# Substitutions in a nanobody modelled against a DUF2480 family protein

The nanobody covered a surface of its target, a DUF2480 family protein from Bacteroidota, made up of the N-terminal region, a short strand with the loop leading into it, and a nearby helix. All structures and binding outcomes reported here were computed, and none was measured.

Target sequence: MFINKVENTGILALDLIDFKSNLAIQSFDIKTLLYREAIVKEKEFREALTAVDWSAFRNQAVAINCSVDAIIPPWVYMTLAEKLHPVAAYYDFKTVEALEIDLWIQALQAMDLSHFQQQKVVIRARPNIPASLYMLATERLIPIVQTLMYGEVGMAKVIFKKGKV

Starting nanobody sequence: QVQLQESGGGLVQAGGSLRLSCAASGTGSYIIHAGWYRQAPGKEREFVATIFNRDSTGYADSVKGRFTISRDNAKNTVYLQMNSLKPEDTAVYYCAVHTLKRRRSSATKQYWGQGTQVTVSS

Here is the predicted structure of the unmutated complex.
């Protein structure tokens, strides 16, 4: 499937950067909907919702957060989800960084790994790859590969080898 | 509900070119992974090409150098440019996509197009 063969070694490379999303991520701060940036007042909150240009989030990921120490009743989150549902590609209450990891995980989950069946596979060393991506790749690959490695061909650390205890 | 609209098939002479398109629409239709598969009469469906985020691609050996998969994220559309077509490329071509789940999940959903006929005459 998506295969980077390393010259005549019989080793396939998997580069986790290839699963990083191109989807734009927007931050949405609940503070902007609060009375005096501190309090949920239902009438004022619902009026503020009508003033938001929700179409600006079309086909984007939205990281919802609250930058002030306010008590946010749960129905507020339900209301935001109701507004974002028809337009946003993705949304959740979390930091931008955490939401990007979600998108990266989904891309790796969607990959058809069947072409790695019984193959020797190296996961390439890269800076700034979230740790959970290495863990997910390992979880998905060790049931199907002959050998799983980390690093570069010729300098790779063996992580798993089929048939060894 | 996600809907896939495939287009671009038809009859072409050997050596010719066709471009297949697969457009996804509807709520939750953002494409994270897509591929093209084909099925000739009396044969099993076979892999043709795939594309992931950041335009990382993969091809079956039988089409490498002749076919190019690409995507347009603004249009939520995947393309297969088929050049130097051979009679052996005659098949029904199917688009398959995985879409982004709207919330965190352990699984994505995969959708298949209805298929488009490509016929290559000698």
């Amino acid at each position: 499937m998506f295969i980077n063969k390393v010259e005549n070694t019989g080793i396939l490379a998997l580069d986790l950067i290839d699963f990083k999303s191109n989807l734009a991520i927007q931050s949405f701060d609940i503070k902007t909907l609060l009375y005096r940036e501190a309090i949920v007042k239902e009438k004022e909150f619902r009026e503020a919702l009508t003033a938001v240009d929700w179409s600006a989030f079309r086909n984007q990921a939205v990281a919802i957060n609250c930058s002030v120490d306010a008590i946010i009743p749960p129905w507020v989150y339900m209301t935001l989800a109701e507004k974002l549902h028809p337009v946003a590609a993705y949304y959740d209450f979390k930091t931008v960084e955490a939401l990007e990891i979600d998108l990266w995980i989904q891309a790796l989950q969607a990959m058809d790994l069947s072409h790695f069946q019984q193959q020797k596979v190296v996961i390439r060393a890269r800076p700034n790859i979230p740790a959970s991506l290495y863990m997910l790749a390992t979880e998905r690959l060790i049931p199907i590969v002959q050998t799983l490695m980390y690093g570069e061909v010729g300098m790779a650390k063996v992580i798993f080898k089929k048939g060894k205890v | 509900q996600v809907q896939l609209q495939e287009s671009g098939g038809g009859l072409v002479q050997a050596g010719g070119s066709l471009r297949l398109s697969c457009a996804a629409s509807g709520t939750g239709s953002y494409i994270i992974h897509a591929g093209w598969y084909r099925q000739a009469p009396g044969k099993e469906r076979e892999f043709v090409a795939t594309i992931f985020n950041r335009d990382s691609t993969g091809y079956a050996d039988s089409v490498k150098g002749r076919f190019t998969i690409s995507r347009d994220n603004a249009k939520n559309t995947v393309y297969l440019q088929m050049n130097s077509l051979k009679p052996e490329d005659t098949a029904v071509y199917y688009c398959a996509v995985h879409t982004l789940k709207r919330r965190r999940s352990s699984a994505t959903k995969q959708y298949w197009g209805q298929g488009t006929q490509v016929t290559v005459s000698s």

Numbering is sequential along each chain and follows no antibody scheme. At the start, the binder's CDR2 lay against target Phe2 and Asp18 to Ser21, while CDR1 reached Leu23, His85 and Ala89 as well as the helix. CDR3 ran along target His85 to Asp92 and met the helix at Leu103, Gln106 and Ala110. Each design carried one substitution in the parent, meaning the best design up to that point.

## CDR2 at the target's N-terminal region

In terms of predicted binding, R54K was neither a gain nor a loss relative to the parent. Binder Arg54 had rested against target Lys20, whereas the lysine only grazed target Asn22. Nearby, binder Phe52 exchanged target Phe2 for Lys20, and binder Asn53 lost its hydrogen bond to the target's Phe19 backbone. Either long, positive side chain appeared acceptable here, and arginine was retained.

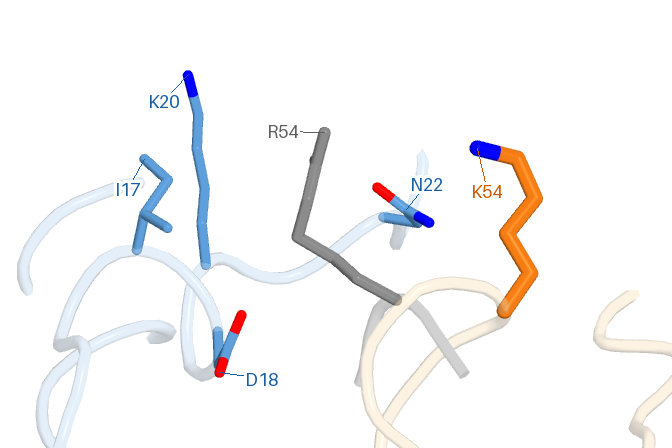
R54K near target Asp18, Lys20 and Asn22, with the old side chain in gray, the new one in orange and target residues in blue. The close-ups each come from a single predicted structure, whose polar contacts are dashed; the description keeps to bonds found in a majority of the models.

As a result of S56T, predicted affinity was neither gained nor lost. Binder Ser56 had touched target Phe2 and hydrogen-bonded to Asp18, while threonine kept only the Phe2 contact. That hydrogen bond therefore seemed to contribute little on balance. The parent was unchanged.

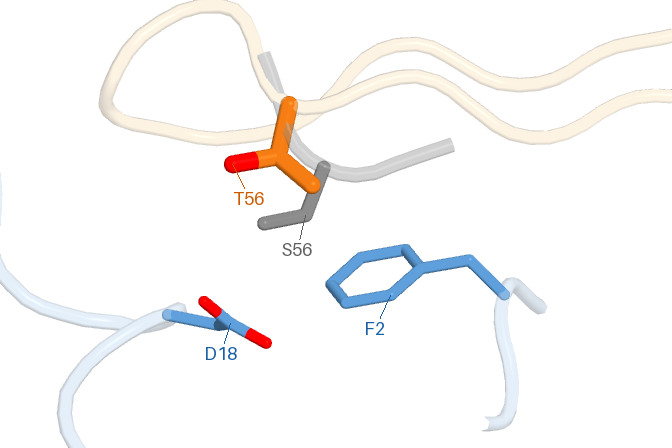
S56T beside target Phe2 and Asp18.

## CDR3 along the target strand, and the flank of CDR2

The modelled interaction of the L100M variant lost strength against the parent. Binder Leu100 had sat between the target's strand and helix, touching Ala89, Tyr90, Leu103 and Gln106. With methionine, the binder could not be placed reliably. Both residues are hydrophobic, which suggested that the site depended on leucine's branched shape. Leucine stayed.

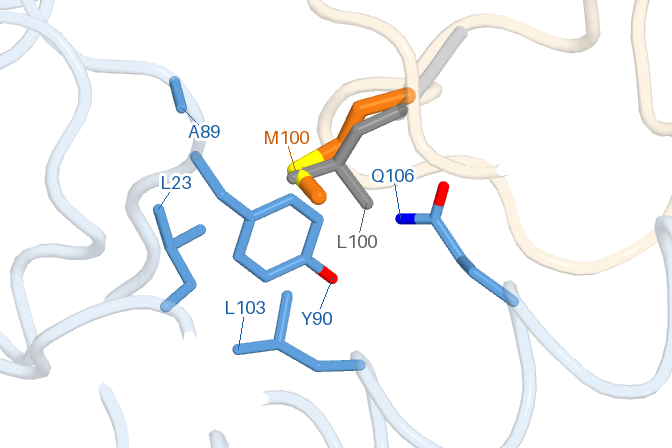
L100M among target Ala89, Tyr90, Leu103 and Gln106.

Judged against the parent, R103Y conferred no change in predicted binding. Binder Arg103 had formed a salt bridge with target Asp92 and a hydrogen bond to the Tyr91 backbone, whereas tyrosine made no lasting contact. The arginine's interactions were apparently dispensable in this parent, perhaps because exposed polar groups are also well satisfied by water. The substitution was not carried forward.

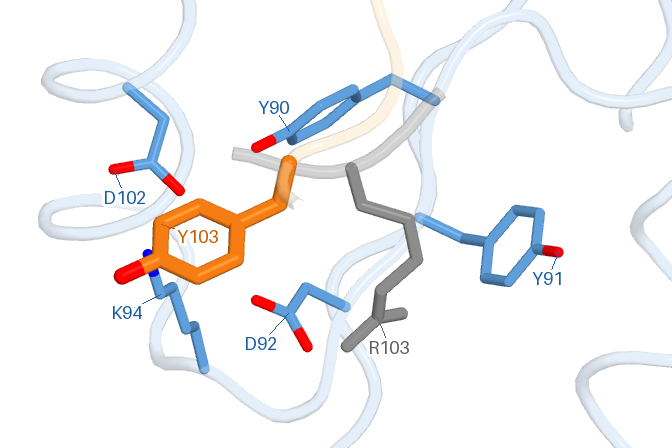
R103Y near target Tyr91, Asp92 and Lys94.

With T57S in place, computed binding was about the same as for the parent. Threonine and serine alike only brushed target Phe2, so the removed methyl group probably had little role at the interface. Binder Thr57 was kept.

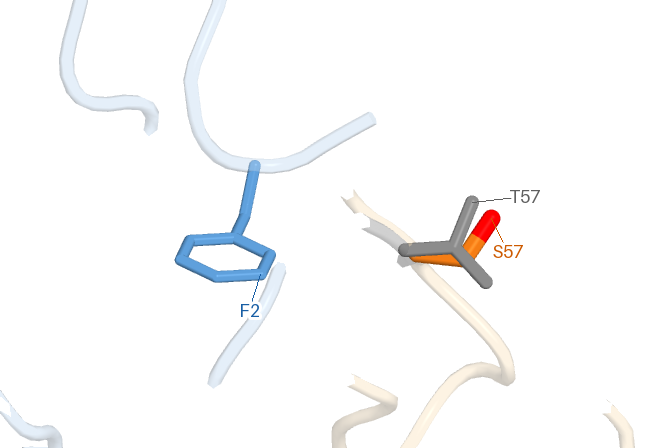
T57S beside target Phe2.

For R102G, the prediction was that binding improved. Binder Arg102 had hydrogen-bonded to the backbone of target His85 and Ala88. Glycine instead paired its own backbone with that of target Ala89 and Tyr91, and binder Lys101 took over the His85 region, bonding to the backbone of His85 and Pro86. In exchange, Lys101 released target Gln106, and binder Leu100 and Ile32 left target Leu103 and Ala110, respectively. Removing the side chain probably let CDR3 lie closely along the strand. This design became the parent.

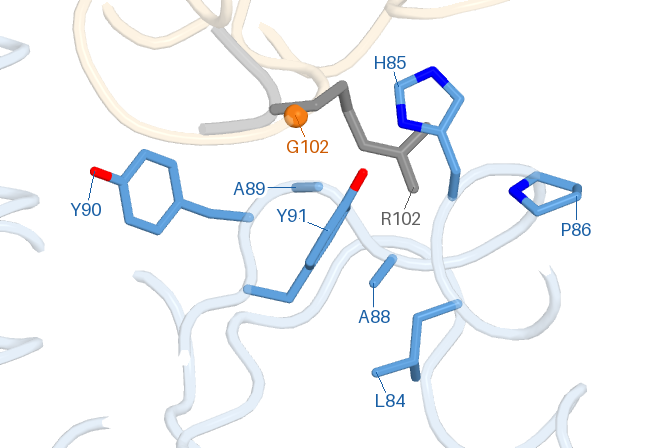
R102G beside target His85, Ala88, Ala89 and Tyr91.

In terms of predicted binding, L100V was a large step backward from the new parent. Binder Leu100 now lay against target Tyr90 and Gln106, and the valine design yielded no dependable bound structure. Valine is shorter and branches nearer the backbone, so it may have failed to span the gap. Together with the methionine result, this pointed to a need for both leucine's reach and its shape, and the parent stood.

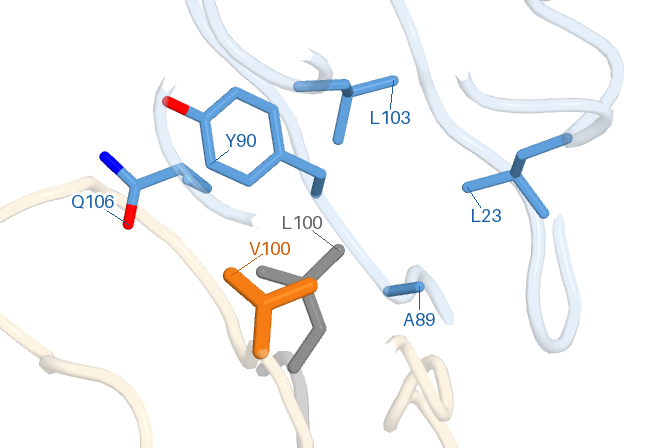
L100V among target Ala89, Tyr90, Leu103 and Gln106.

As a result of S56T, this time in the Gly102 parent, computed affinity again neither rose nor fell. Threonine touched target Phe2 and Asp18 but lacked the serine's hydrogen bond to Asp18. Binder Asn53 gained a bond to the backbone of that aspartate, and binder Ser29 one to target Asn59, while binder Tyr30 left target Ala89. These shifts may have offset one another. Serine was retained.

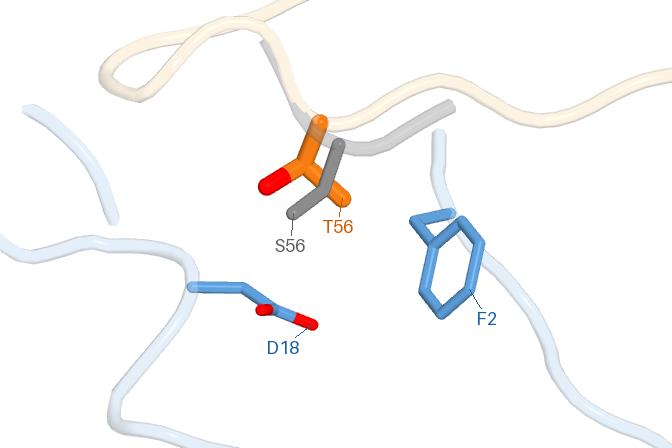
S56T in the Gly102 parent, with target Phe2 and Asp18.

## The middle of CDR3

The interaction of the S105F variant was predicted to lose strength against the parent. Binder Ser105 had made only glancing contact with target Gln106, and phenylalanine found no consistent partner. Elsewhere, binder Ile32 gained target Ala107 and binder Tyr30 lost target Ala89. The contacts did not clearly explain the decline, although a bulky hydrophobic ring with nothing to cover may have disturbed the loop. The substitution was dropped.

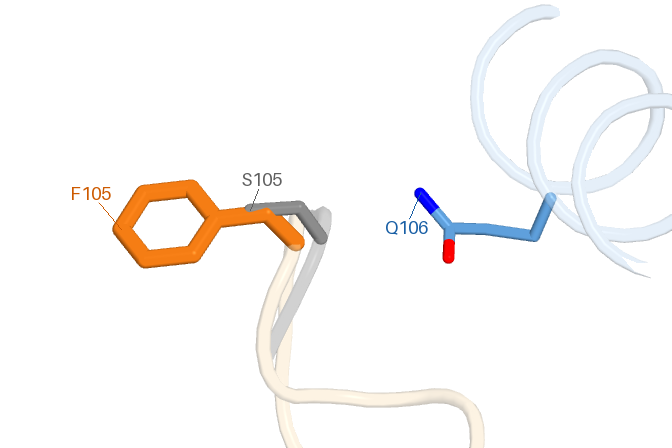
S105F near target Gln106.

Judged against the parent, G102L conferred greatly diminished binding in the model. Leucine leaned on target Tyr91, but the backbone pairing of binder Gly102 with target Ala89 and Tyr91 disappeared. Binder Lys101 left target His85 and returned to Gln106, and binder Leu100 regained target Leu103, much as in the starting design. Since arginine had also fared worse than glycine, a large side chain here seemed to obstruct the close approach to the strand. Glycine stayed.

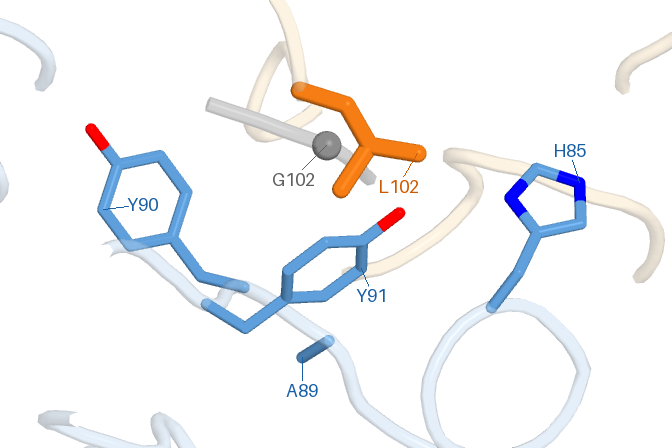
G102L beside target Ala89, Tyr90 and Tyr91.

With R103D in place, predicted binding was far weaker than for the parent. Binder Arg103 had lain against target Tyr91 and Asp92, forming a salt bridge with the latter, and the aspartate design had no trustworthy placement. Because uncharged tyrosine had been tolerated, repulsion from target Asp92 was a likelier cause than loss of the salt bridge alone, although the two substitutions were tested in different parents. Arginine was kept.

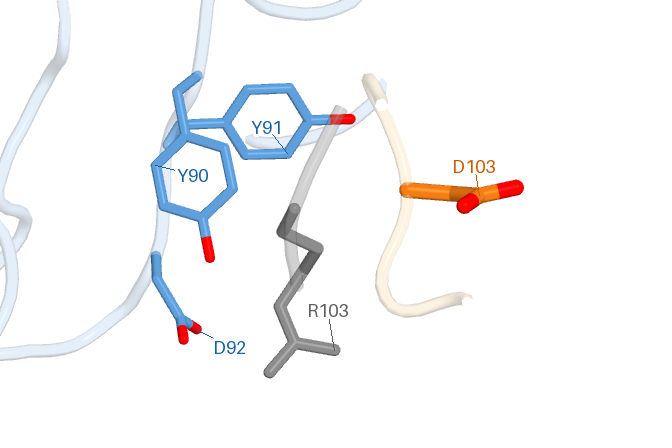
R103D near target Tyr90, Tyr91 and Asp92.

For A107W, modelled binding worsened sharply. Binder Ala107 had set its methyl group against target Tyr90, and with tryptophan the binder's position became uncertain. A space suited to alanine probably could not hold an indole ring without displacing CDR3. The parent was unchanged.

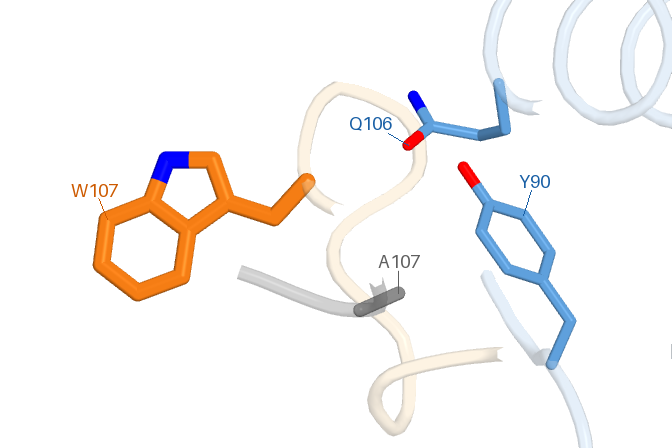
The A107W variant laid onto the parent's pose, with target Tyr90 and Gln106.

In terms of predicted binding, S105N was neither better nor worse than the parent. Asparagine skimmed target Gln106 as serine had, and elsewhere binder Phe52 lost contact with target Asp18. Set beside the phenylalanine result, this suggested that a modest polar side chain suited this peripheral position. Binder Ser105 remained.

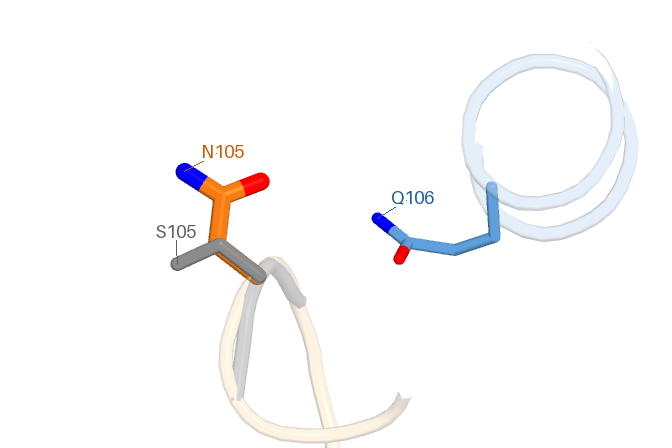
S105N near target Gln106.

## Across the three CDRs

As a result of G58F, predicted affinity toward the target was gained. Binder Gly58, in CDR2, had made no persistent contact, whereas the phenylalanine ring lay against target Phe2, Ile3 and His115. Binder Ile32 also reached target Ala107, and binder Asn53 left target Ser21. Unlike the ring at binder position 105, this one found aromatic and aliphatic partners, and burying their surfaces plausibly accounted for the gain. The design became the parent, now carrying G58F/R102G.

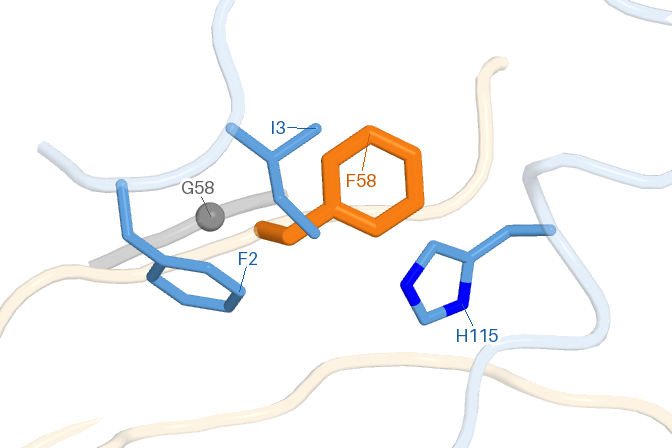
G58F with target Phe2, Ile3 and His115.

The computed interaction of the K101S variant lost much of the parent's strength. Binder Lys101 had stretched across target His85 and Pro86, hydrogen-bonded to the backbone of both and of Ala88, and paired its own backbone with target Ala89. Serine sustained none of these contacts, including the backbone pairing. Lysine's long chain and terminal amino group, well suited to exposed carbonyl oxygens, appeared to anchor this part of CDR3. Lysine was retained.

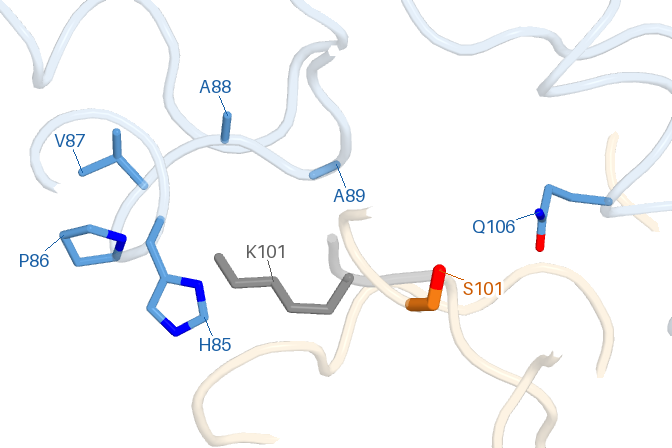
K101S beside target His85, Pro86, Ala88 and Ala89.

Judged against the parent, N53D was predicted to confer improved binding. Binder Asn53 had hydrogen-bonded to the backbone of target Phe19 and, through its own backbone, to Asn22. Aspartate instead rested against Asn22 and bonded to that residue's backbone, consistent with a carboxylate accepting a hydrogen bond from a backbone amide.

Other contacts shifted as well. Binder Tyr37, Thr50 and Arg54 gained target Asp112, Met111 and Ser21, respectively, while binder Arg54 and Ser56 lay less closely against target Asp18 and binder Arg104 lost a bond to target Gln106. The benefit may therefore have come partly from a wider resettling of the binder. This design became the parent.

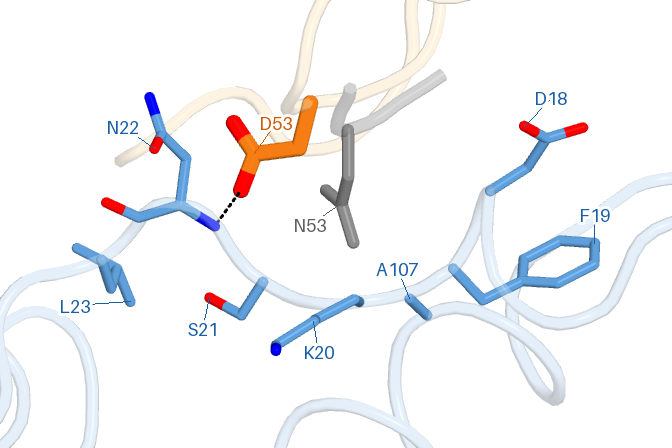
N53D beside target Phe19, Lys20, Ser21 and Asn22.

With Y30H in place, modelled binding was about the same as for the parent. Binder Tyr30, in CDR1, had covered target Leu23 and Ala89, and the smaller histidine ring kept only Leu23. Binder Tyr37 lost target Asp112, and binder Lys101 lost its contact with target Pro86 and its backbone pairing with Ala89. The contacts did not explain why these losses had no apparent cost. Tyrosine was kept.

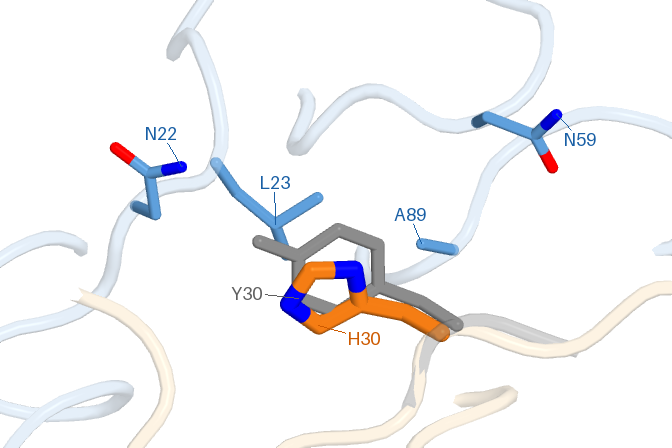
Y30H near target Leu23 and Ala89.

## The complex and the target's preferences

The best design overall was N53D/G58F/R102G. It was predicted to bind far better than the starting nanobody, and its interface was modelled with confidence.

Final nanobody sequence: QVQLQESGGGLVQAGGSLRLSCAASGTGSYIIHAGWYRQAPGKEREFVATIFDRDSTFYADSVKGRFTISRDNAKNTVYLQMNSLKPEDTAVYYCAVHTLKGRRSSATKQYWGQGTQVTVSS

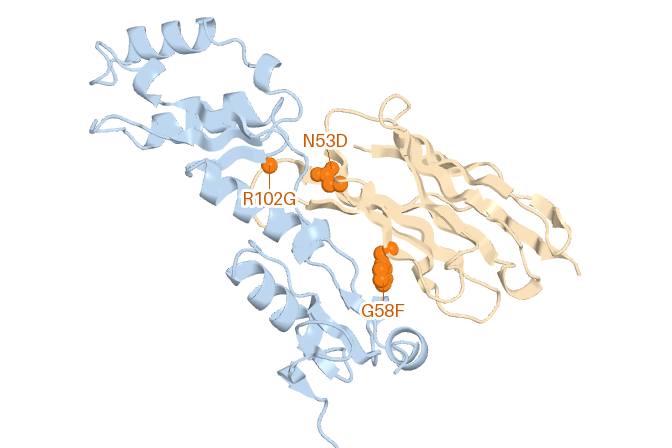
The whole final complex, with the target in pale blue, the binder in pale orange and side chains that differ from the start as orange spheres.

The predictions favored, above all, a CDR3 lying closely along the target from His85 to Asp92. This called for binder Leu100 between target Tyr90 and Gln106, Lys101 reaching the backbone around target His85, and Gly102 pairing with target Ala89 and Tyr91. They also favored a small residue at binder position 107, against target Tyr90, and arginine or, in the starting design, tyrosine at binder position 103.

In CDR2, the models preferred aspartate at position 53, facing target Asn22, and an aromatic ring at position 58, which in the final complex lay against target His115 and Phe116. Binder His33, Phe52 and His98 contacted the surface formed by target Phe19, Ala107, Ala110 and Met111, but their importance was not tested. Binder positions 30, 54, 56 and 57 accepted conservative substitutions without predicted benefit, as did position 105 with asparagine.

The predictions disfavored methionine or valine at binder position 100, shortening Lys101 to serine, large side chains at positions 102, 105 or 107, and a negative charge at position 103 opposite target Asp92.